A valine on a helix stands out among the mostly charged and polar residues of this site on the target, a Tox-URI2 domain-containing protein. The binder is an antibody Fv. Every structure and every effect on binding described here is a computed prediction rather than a measurement.

Target sequence: MLRQRSKIRVSLDDKPAEGYSLRDSETGEVQKYGETTRGERRFGTQKRYSKKYMKENKVDYQKEATGTKKEMHEWQHQKIREYKKVNGRRPPKNKNDY

Starting design: VH: QVQLQQPGTDLVKPGASVKLSCKASGYSFTIFVMHWVKQRPGQGLEWIGNINPGRGKTNQNEKFKNKATLTVDKSSSTAYMHLSSLTSEDSAVYYCAILPYPPSYWGQGTTLTVSS VL: DIVMTQSQKFMSTSVGDRVSVTCKASQNSKKKIAWYQQKPGQSPKALIYSASTRRSGVPDRFTGSGSGTDFTLTISDVQSEDLTEYFCEQVKRYRRTFGGGTKLEIK

In silico complex, binder last:
Amino acid sequence: MLRQRSKIRVSLDDKPAEGYSLRDSETGEVQKYGETTRGERRFGTQKRYSKKYMKENKVDYQKEATGTKKEMHEWQHQKIREYKKVNGRRPPKNKNDY
Amino acid sequence: QVQLQQPGTDLVKPGASVKLSCKASGYSFTIFVMHWVKQRPGQGLEWIGNINPGRGKTNQNEKFKNKATLTVDKSSSTAYMHLSSLTSEDSAVYYCAILPYPPSYWGQGTTLTVSS
Amino acid sequence: DIVMTQSQKFMSTSVGDRVSVTCKASQNSKKKIAWYQQKPGQSPKALIYSASTRRSGVPDRFTGSGSGTDFTLTISDVQSEDLTEYFCEQVKRYRRTFGGGTKLEIK
């Protein structure tokens, strides 16, 4: 058995992921922190949100971190809590701290 | 506690350039857009521009387009503003600030004096 | 750009008085206005956001009002430490703009 087959059985928590923010297109301020395992399009363009969604919500996607799914989930929670500590409330599009 | 540390003073000659620094602490540097504001003695506040510290994307007041260049160093959590071709009109206090809606946090300001 | 105008550069008042500082936006800014206090030699301190919401720790004597283009900061029961300068700011656009300031002076 080759080392390549053992890599196929990587747990969901070990999958590559990225952490991101959605930021107001006008002000640049954070509207949401998130993470995704969906990867990127050609030339690094994000795959998490449609162009329609981005235009309607007037947000820009900003890649902020990379790591495993587990790491990015923890990163997301940390960012939401840090934002709340400074700003007194969660980012407008984050419904909870977790 | 959120802190934005700026050097208190800088003295430069006309025609020179200067790089003003703003070291952030007490929060994760990439969360908030960093703003720069000019205040001449006895006058009001004039917005110079801002920088998104995660991407380095800037927005600038057209008045300062050829005067100021905004950068960041994420590893040191420091924002920079480079001012070129200095004249007496550039003598002012320069603030860095995070201006999220609703709160704001300001540095103490750097007093820049352009004098022969 | 949204131009912010504070028509009064100086206003005379006394401790215990009620004073109103006005600010006019050149465009409808909804409630996306902040008010700042600046003491000599210090950086600006935010008092009011969203036109009327006091920032935590700001005394009740500071109230903000208005929407659209006309905004007011009212200071009731003026204290000696309030005799300083006040600025409005529009936060609707990424290009922030400030009023020219209003200095409150002792009568």
């Amino acid at each position: 058995m080759l080392r390549q087959r053992s890599k196929i059985r990587v747990s969901l928590d070990d999958k590559p992921a990225e952490g991101y923010s959605l930021r107001d297109s006008e002000t640049g301020e954070v509207q949401k922190y998130g993470e995704t395992t969906r990867g990127e399009r050609r030339f690094g363009t994000q795959k998490r949100y449609s162009k329609k969604y981005m235009k309607e919500n007037k947000v820009d996607y900003q890649k902020e971190a990379t790591g495993t799914k587990k790491e990015m989930h923890e990163w997301q929670h940390q960012k939401i809590r840090e934002y709340k500590k400074v700003n007194g409330r969660r980012p407008p599009k984050n419904k909870n701290d977790y | 506690q959120v802190q934005l540390q700026q050097p208190g003073t800088d003295l430069v000659k006309p025609g020179a350039s200067v790089k003003l620094s703003c070291k952030a602490s007490g929060y994760s540097f990439t969360i908030f857009v960093m703003h720069w504001v000019k205040q001449r003695p006895g006058q009001g506040l004039e917005w110079i521009g801002n920088i998104n510290p995660g991407r380095g994307k800037t927005n600038q007041n057209e008045k300062f387009k050829n005067k100021a260049t905004l950068t960041v160093d994420k590893s040191s959590s420091t924002a920079y503003m480079h001012l070129s071709s200095l004249t007496s009109e550039d003598s002012a206090v320069y603030y860095c600030a995070i201006l999220p809606y609703p709160p704001s946090y300001w540095g103490q300001g750097t007093t820049l004096t352009v004098s022969s | 750009d949204i131009v912010m105008t504070q028509s009064q550069k100086f206003m005379s008042t006394s401790v215990g008085d009620r004073v109103s500082v006005t600010c006019k936006a050149s465009q409808n800014s909804k409630k996306k206005i902040a008010w700042y206090q600046q003491k000599p030699g210090q950086s600006p301190k935010a008092l009011i956001y969203s036109a009327s919401t006091r920032r935590s720790g700001v005394p009740d004597r500071f109230t903000g009002s208005g929407s659209g283009t006309d905004f007011t900061l009212t200071i009731s029961d003026v204290q000696s430490e309030d005799l300083t300068e006040y600025f409005c700011e529009q936060v609707k656009r990424y290009r922030r703009t400030f009023g020219g300031g209003t200095k409150l002076e002792i009568k």

Numbering is sequential along each chain, and binder residues carry the label VH or VL. That valine, target V86, starts out against VH V2, F32 and Y105. On the same helix, target K79 hydrogen-bonds to VH S28, while target E82 and Y83 meet VH I31. CDR-H2 reaches target Q62 on a strand, and VH V33 and CDR-L3 cover the target loop from E26 to E29. Each mutant is made from the working design, the best so far, and compared with it.

The VH P100E mutant's affinity is estimated to be far lower than that of the starting design. The CDR-H3 proline only grazes target E29 and N87, and the mutant has no reliable binding pose. Placing an acid near target E29, or losing the ring that restrains the loop, could be responsible.

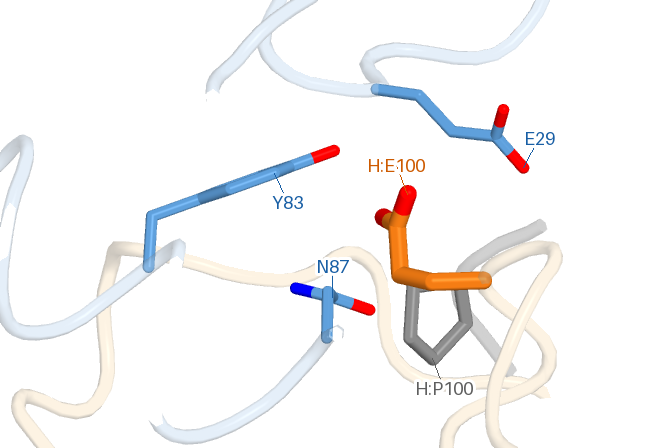
VH P100E beside target E29, Y83 and N87, with the old side chain gray, the new one orange and target residues blue. Each close-up shows one of several predicted models, with close polar atoms joined by dashes; the text counts only contacts that most of the models share.

Taken together, VH I31R, N52M and R55Q with VL R96Q are predicted to make binding much less tight. Beforehand, VH I31 lies against target E82 and Y83, VH N52 and R55 meet target Q62, and VL R96 has no consistent partner. The mutant cannot be placed with confidence, so no one edit can be blamed.

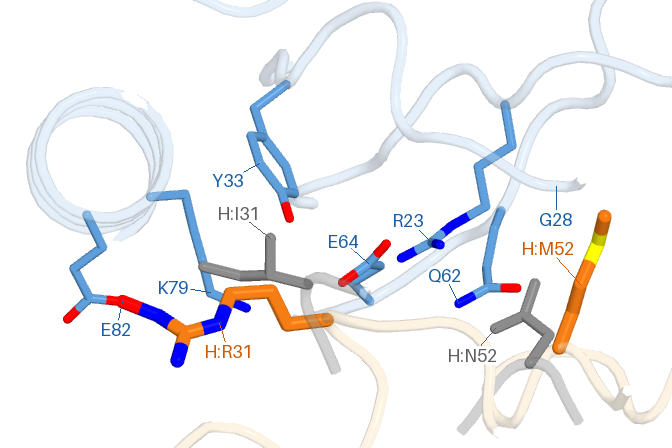
VH I31R and N52M among target R23, G28, Q62, K79 and E82.

For VH T30Y, I31Y, V33D and L99N, the computed verdict is strongly destabilizing for binding. The original VH T30 and I31 hydrogen-bond through their backbones to target R23, while VH V33 and, faintly, VH L99 touch target E29. No dependable pose emerges. The tyrosines may crowd CDR-H1, and the aspartate may repel target E29.

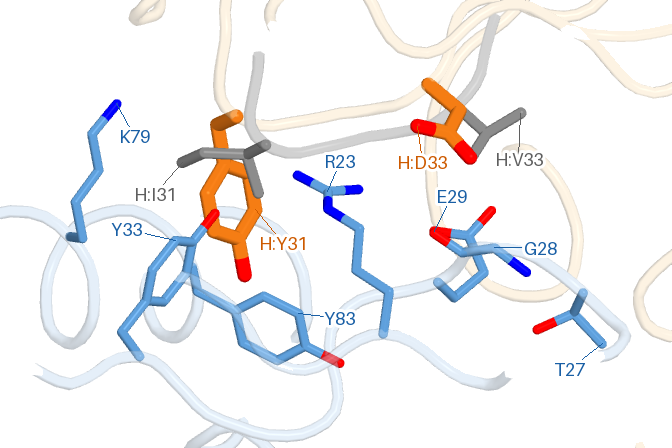
VH I31Y and V33D, laid onto the earlier design's pose, near target R23, G28, E29 and Y83.

With VH N52Q, predicted binding comes out stronger, and this mutant becomes the working design. The CDR-H2 asparagine hydrogen-bonds to target Q62, whereas the glutamine rests against target G28. An extra methylene may let the same amide reach the target loop, where glycine leaves the backbone open to close approach.

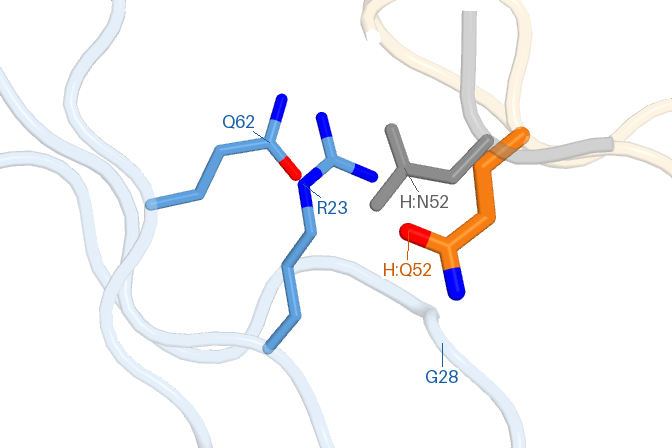
VH N52Q with target R23, G28 and Q62.

VH F32L, V33E and Y101S with VL Y94W seem to diminish modeled affinity sharply. In the working design, VH F32 lies on target Y83 and V86, VH V33 on target G28 and E29, and VL Y94 on target E26, while the VH Y101 backbone bonds to target N87. The mutant's pose is uncertain. Lost aromatic surface and an acid facing target E29 are both plausible costs.

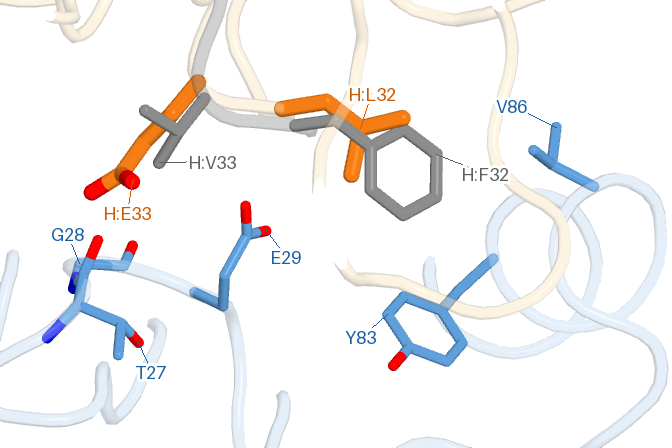
VH F32L and V33E, laid onto the earlier design's pose, near target G28, E29, Y83 and V86.

When VH S28L, F32H and G54S are modeled with VL Y94Q, the complex is greatly destabilized. The edits remove the hydroxyl that bonds to target K79, put a more polar ring where target Y83 and V86 are covered, and alter side chains near target Q62 and E26. Without a trustworthy pose, the contacts cannot say which matters most.

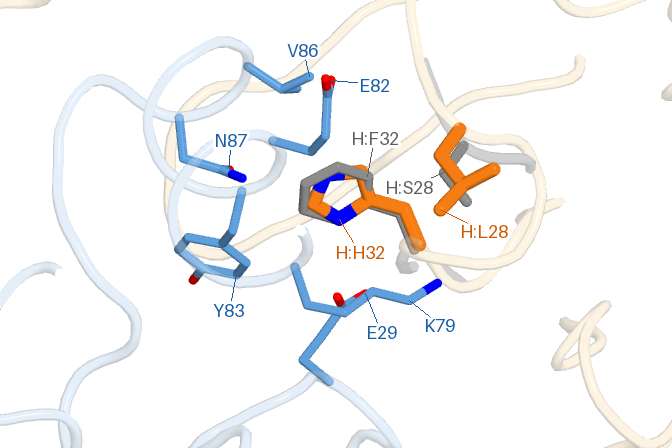
VH F32H and S28L beside target K79, E82, Y83 and V86.

With VH P100E, now on the VH N52Q background, affinity is estimated to be far lower than that of the working design. This time there is a pose to inspect: the proline's contact with target N87 gives way to a glutamate pressed against target E29, and VH Y27 leaves target V86. New salt bridges, from VH R55 to target D60 and VL R96 to target E29, apparently cannot offset the like charges and lost packing.

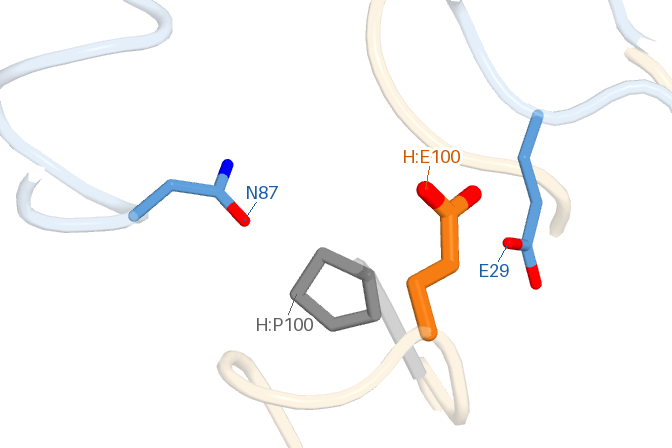
VH P100E with target E29 and N87.

As a set, VH T30D, P100Q and P102K with VL Y49V are expected to loosen binding. VH D30 gains a salt bridge to target K79 but sits near the like charge of target E64. VH Q100 trades packing against target N87 for a hydrogen bond to target E29. VH K102 and framework VL V49 lack their predecessors' contact with target R89, and VH Y27 leaves target V86. The lost packing may outweigh the new polar bonds.

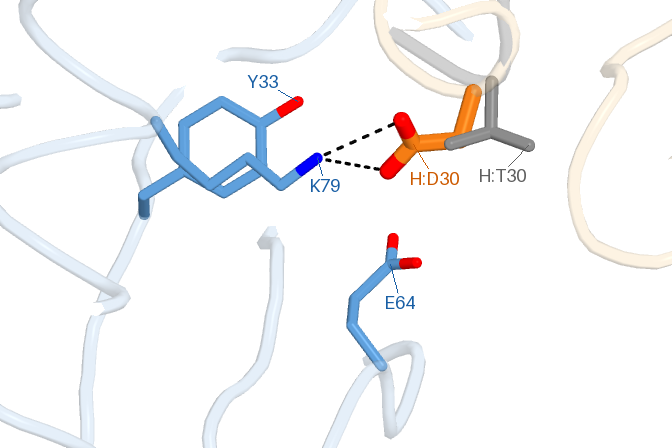
VH T30D among target Y33, E64 and K79.

For VH L99N and P100Y with VL R93E, the predicted verdict is heavily destabilizing. VH Y100 lies against target E29 and hydrogen-bonds to target Q31, giving up the proline's contact with target N87. VH N99 loses a faint touch on target E29, and VL E93 still skims target E26. Every replacement of VH P100 so far occurs in a losing mutant, which suggests that the proline helps shape CDR-H3.

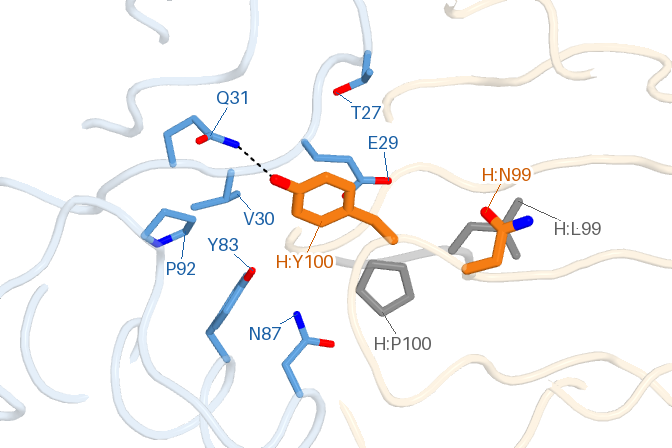
VH P100Y and L99N near target E29, Q31, Y83 and N87.

With VH S28D and P102K plus VL I33V, computed binding comes out stronger, and all three edits enter the working design. VH D28 turns a hydrogen bond with target K79 into a salt bridge, despite nearby target E82. VH K102 keeps the proline's packing against target R89 and adds a backbone hydrogen bond to target N87, while VL position 33 stays out of steady contact. VH T30 also gains a bond to target K79, and VL Y94 reaches target T27. The salt bridge is a plausible contributor, but is not tested separately.

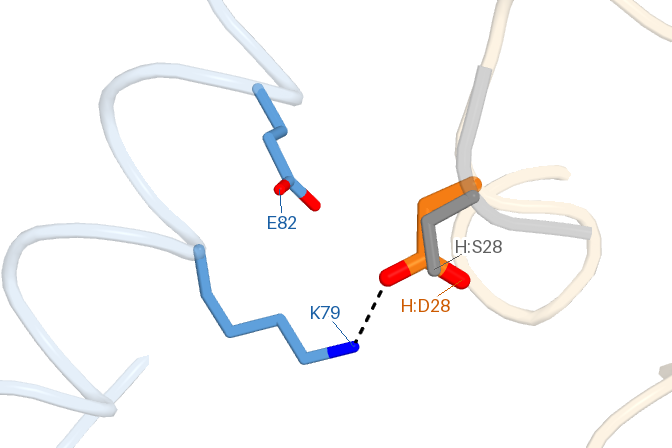
VH S28D with target K79 and E82.

VH D28E seems to diminish predicted affinity, so the aspartate stays. The glutamate loses the salt bridge to target K79, instead lying against target E82 and bonding to it through the backbone. The hydrogen bonds from VH T30 to target K79 and from VH I31 to target R23 also disappear. Since the charge is unchanged, side-chain length probably matters here.

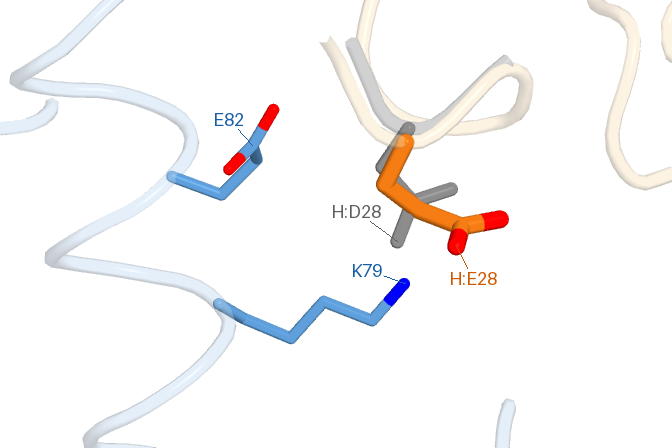
VH D28E with target K79 and E82.

When VH D28N, F32M, G54K and Y105R are modeled, the complex is severely destabilized. The edits remove the charge paired with target K79 and the aromatic rings of VH F32 and Y105 beside target V86, and add a long side chain near target Q62. No convincing pose results, so damage to the packing around the valine is only an inference.

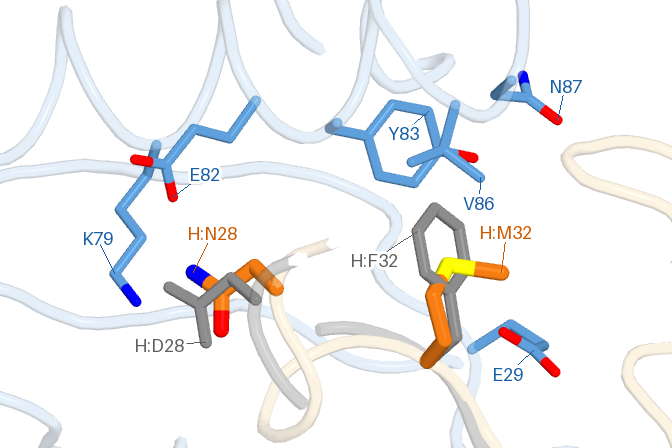
VH F32M and D28N, laid onto the earlier design's pose, near target K79, E82, Y83 and V86.

The VL Y94K mutant's affinity is estimated to be close to that of the working design, and the edit is not kept. The CDR-L3 tyrosine touches target E26 and T27. Lysine retains only target E26, without forming a salt bridge, and VH Y105 loses its hydrogen bond to the target V86 backbone. The ring at VL position 94 appears dispensable.

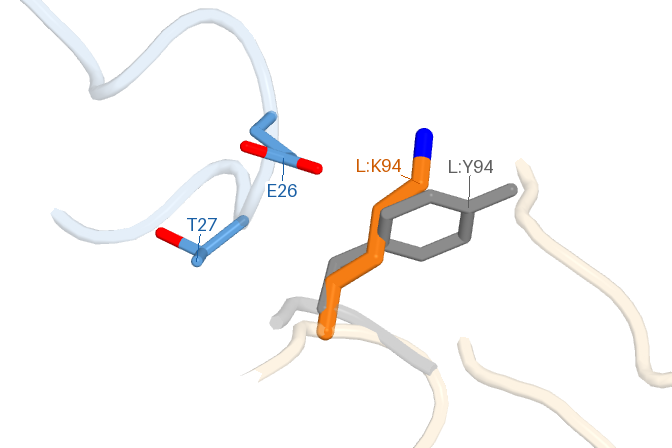
VL Y94K beside target E26 and T27.

Taken alone, VL Y94R is predicted to leave binding about as tight as before, so the tyrosine again stays. Arginine gives up target T27, keeps target E26 and hydrogen-bonds to the backbone of target S25 and E26, while VH R55 gains a bond to target Q62. These bonds may do little more than replace ones made with water.

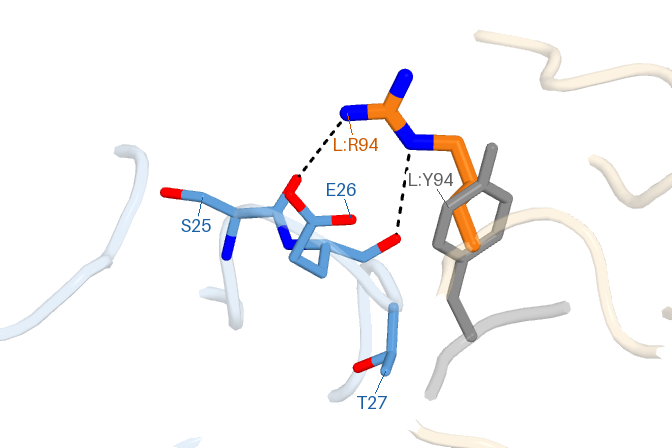
VL Y94R beside target S25, E26 and T27.

For VH D28L, I98W, L99F and Y101S, the modeled verdict is strongly destabilizing. Leucine cannot keep the salt bridge to target K79, and the three original CDR-H3 residues only brush target V86, E29, N87 and R89. The mutant has no well-defined placement. Larger rings at the base of CDR-H3 might distort the loop, but the edits cannot be separated.

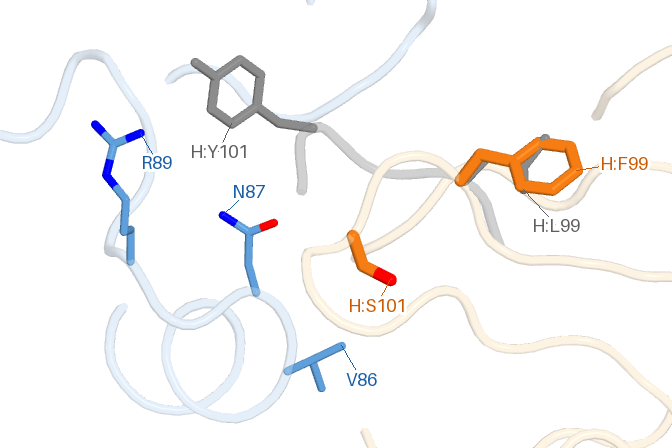
VH Y101S and L99F, laid onto the earlier design's pose, near target V86, N87 and R89.

With VH G54V, predicted binding comes out stronger, and the edit joins the working design. The CDR-H2 glycine hardly reaches target Q62, whereas valine sits against both target Q62 and E64. A small branched side chain probably fills spare room along their methylene groups. Elsewhere, VH D28 is no longer close to target E82, and VH Y105 loses its bond to the target V86 backbone.

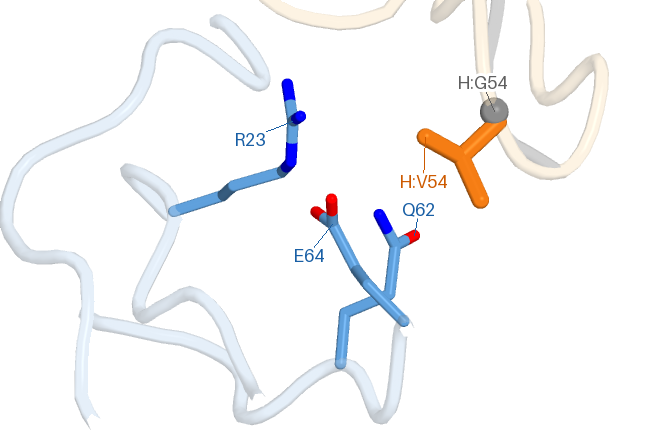
VH G54V with target R23, Q62 and E64.

VH T30R, R55N and P103A with VL R93K seem to enhance computed affinity, and all four are carried forward. VH N55 adds a hydrogen bond to the existing contact with target Q62, and VH A103 settles against target N87, which the proline only skims. VH R30 keeps the backbone bond to target R23 but swaps a hydrogen bond with target K79 for a like-charge approach, and VL K93 loses a faint contact with target E26. New packing of VH I31, V54 and Y101 against target K79, R23 and N87, respectively, suggests a closer overall fit that no single edit can be credited with.

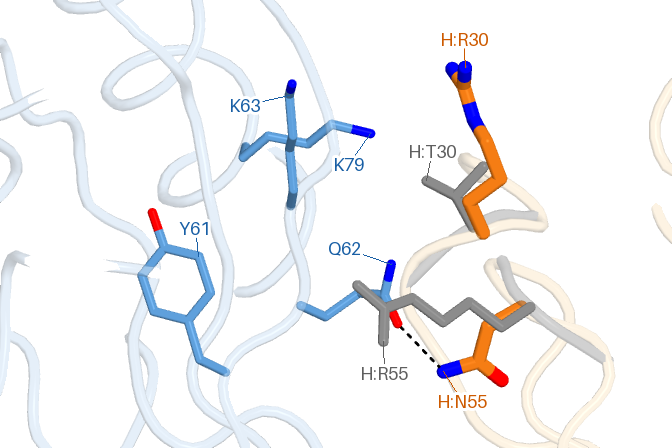
VH T30R and R55N near target Y61, Q62, K63 and K79.

When VH Y27V is modeled, the complex is destabilized, and the tyrosine is retained. Both side chains at this CDR-H1 position touch target V86, so the direct contact does not explain the result. VH Y101 does lose its packing against target Y83, hinting that the larger ring supports the neighboring loops.

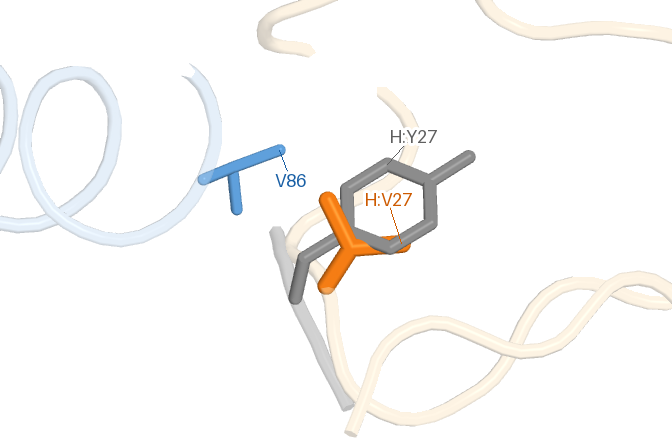
VH Y27V beside target V86.

The best design overall carries VH S28D, T30R, N52Q, G54V, R55N, P102K and P103A with VL I33V and R93K. It is predicted to bind far better than the starting design, and its interface is modeled with confidence.

Final design: VH: QVQLQQPGTDLVKPGASVKLSCKASGYDFRIFVMHWVKQRPGQGLEWIGNIQPVNGKTNQNEKFKNKATLTVDKSSSTAYMHLSSLTSEDSAVYYCAILPYKASYWGQGTTLTVSS VL: DIVMTQSQKFMSTSVGDRVSVTCKASQNSKKKVAWYQQKPGQSPKALIYSASTRRSGVPDRFTGSGSGTDFTLTISDVQSEDLTEYFCEQVKKYRRTFGGGTKLEIK

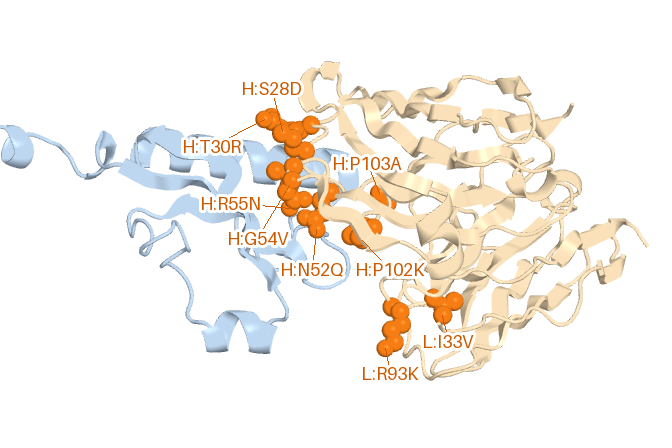
The whole final complex, with the target pale blue, the binder pale orange and side chains that differ from the start as orange spheres.

The predictions favor an interface carried mainly by VH. Target Y83 and V86 suit a hydrophobic, largely aromatic cover from VH V2, Y27, I31, F32, Y101 and Y105, although only VH Y27 is tested alone. Target K79 pairs better with aspartate than glutamate at VH position 28. Around target N87, the favored CDR-H3 keeps VH P100 and offers backbone hydrogen bonds from VH Y101 and K102. In CDR-H2, single edits support glutamine at VH position 52, against target G28, and valine at VH position 54, against target Q62 and E64. VH R30, N55, K102 and A103 have support only in combination, and VL position 94 accepts tyrosine, lysine or arginine about equally.

The predictions argue against acids facing target E29, against replacing VH P100, and against stripping aromatic rings from around target V86. They also show that an added salt bridge or hydrogen bond is no assurance of improvement, especially when packing on the target helix is lost with it.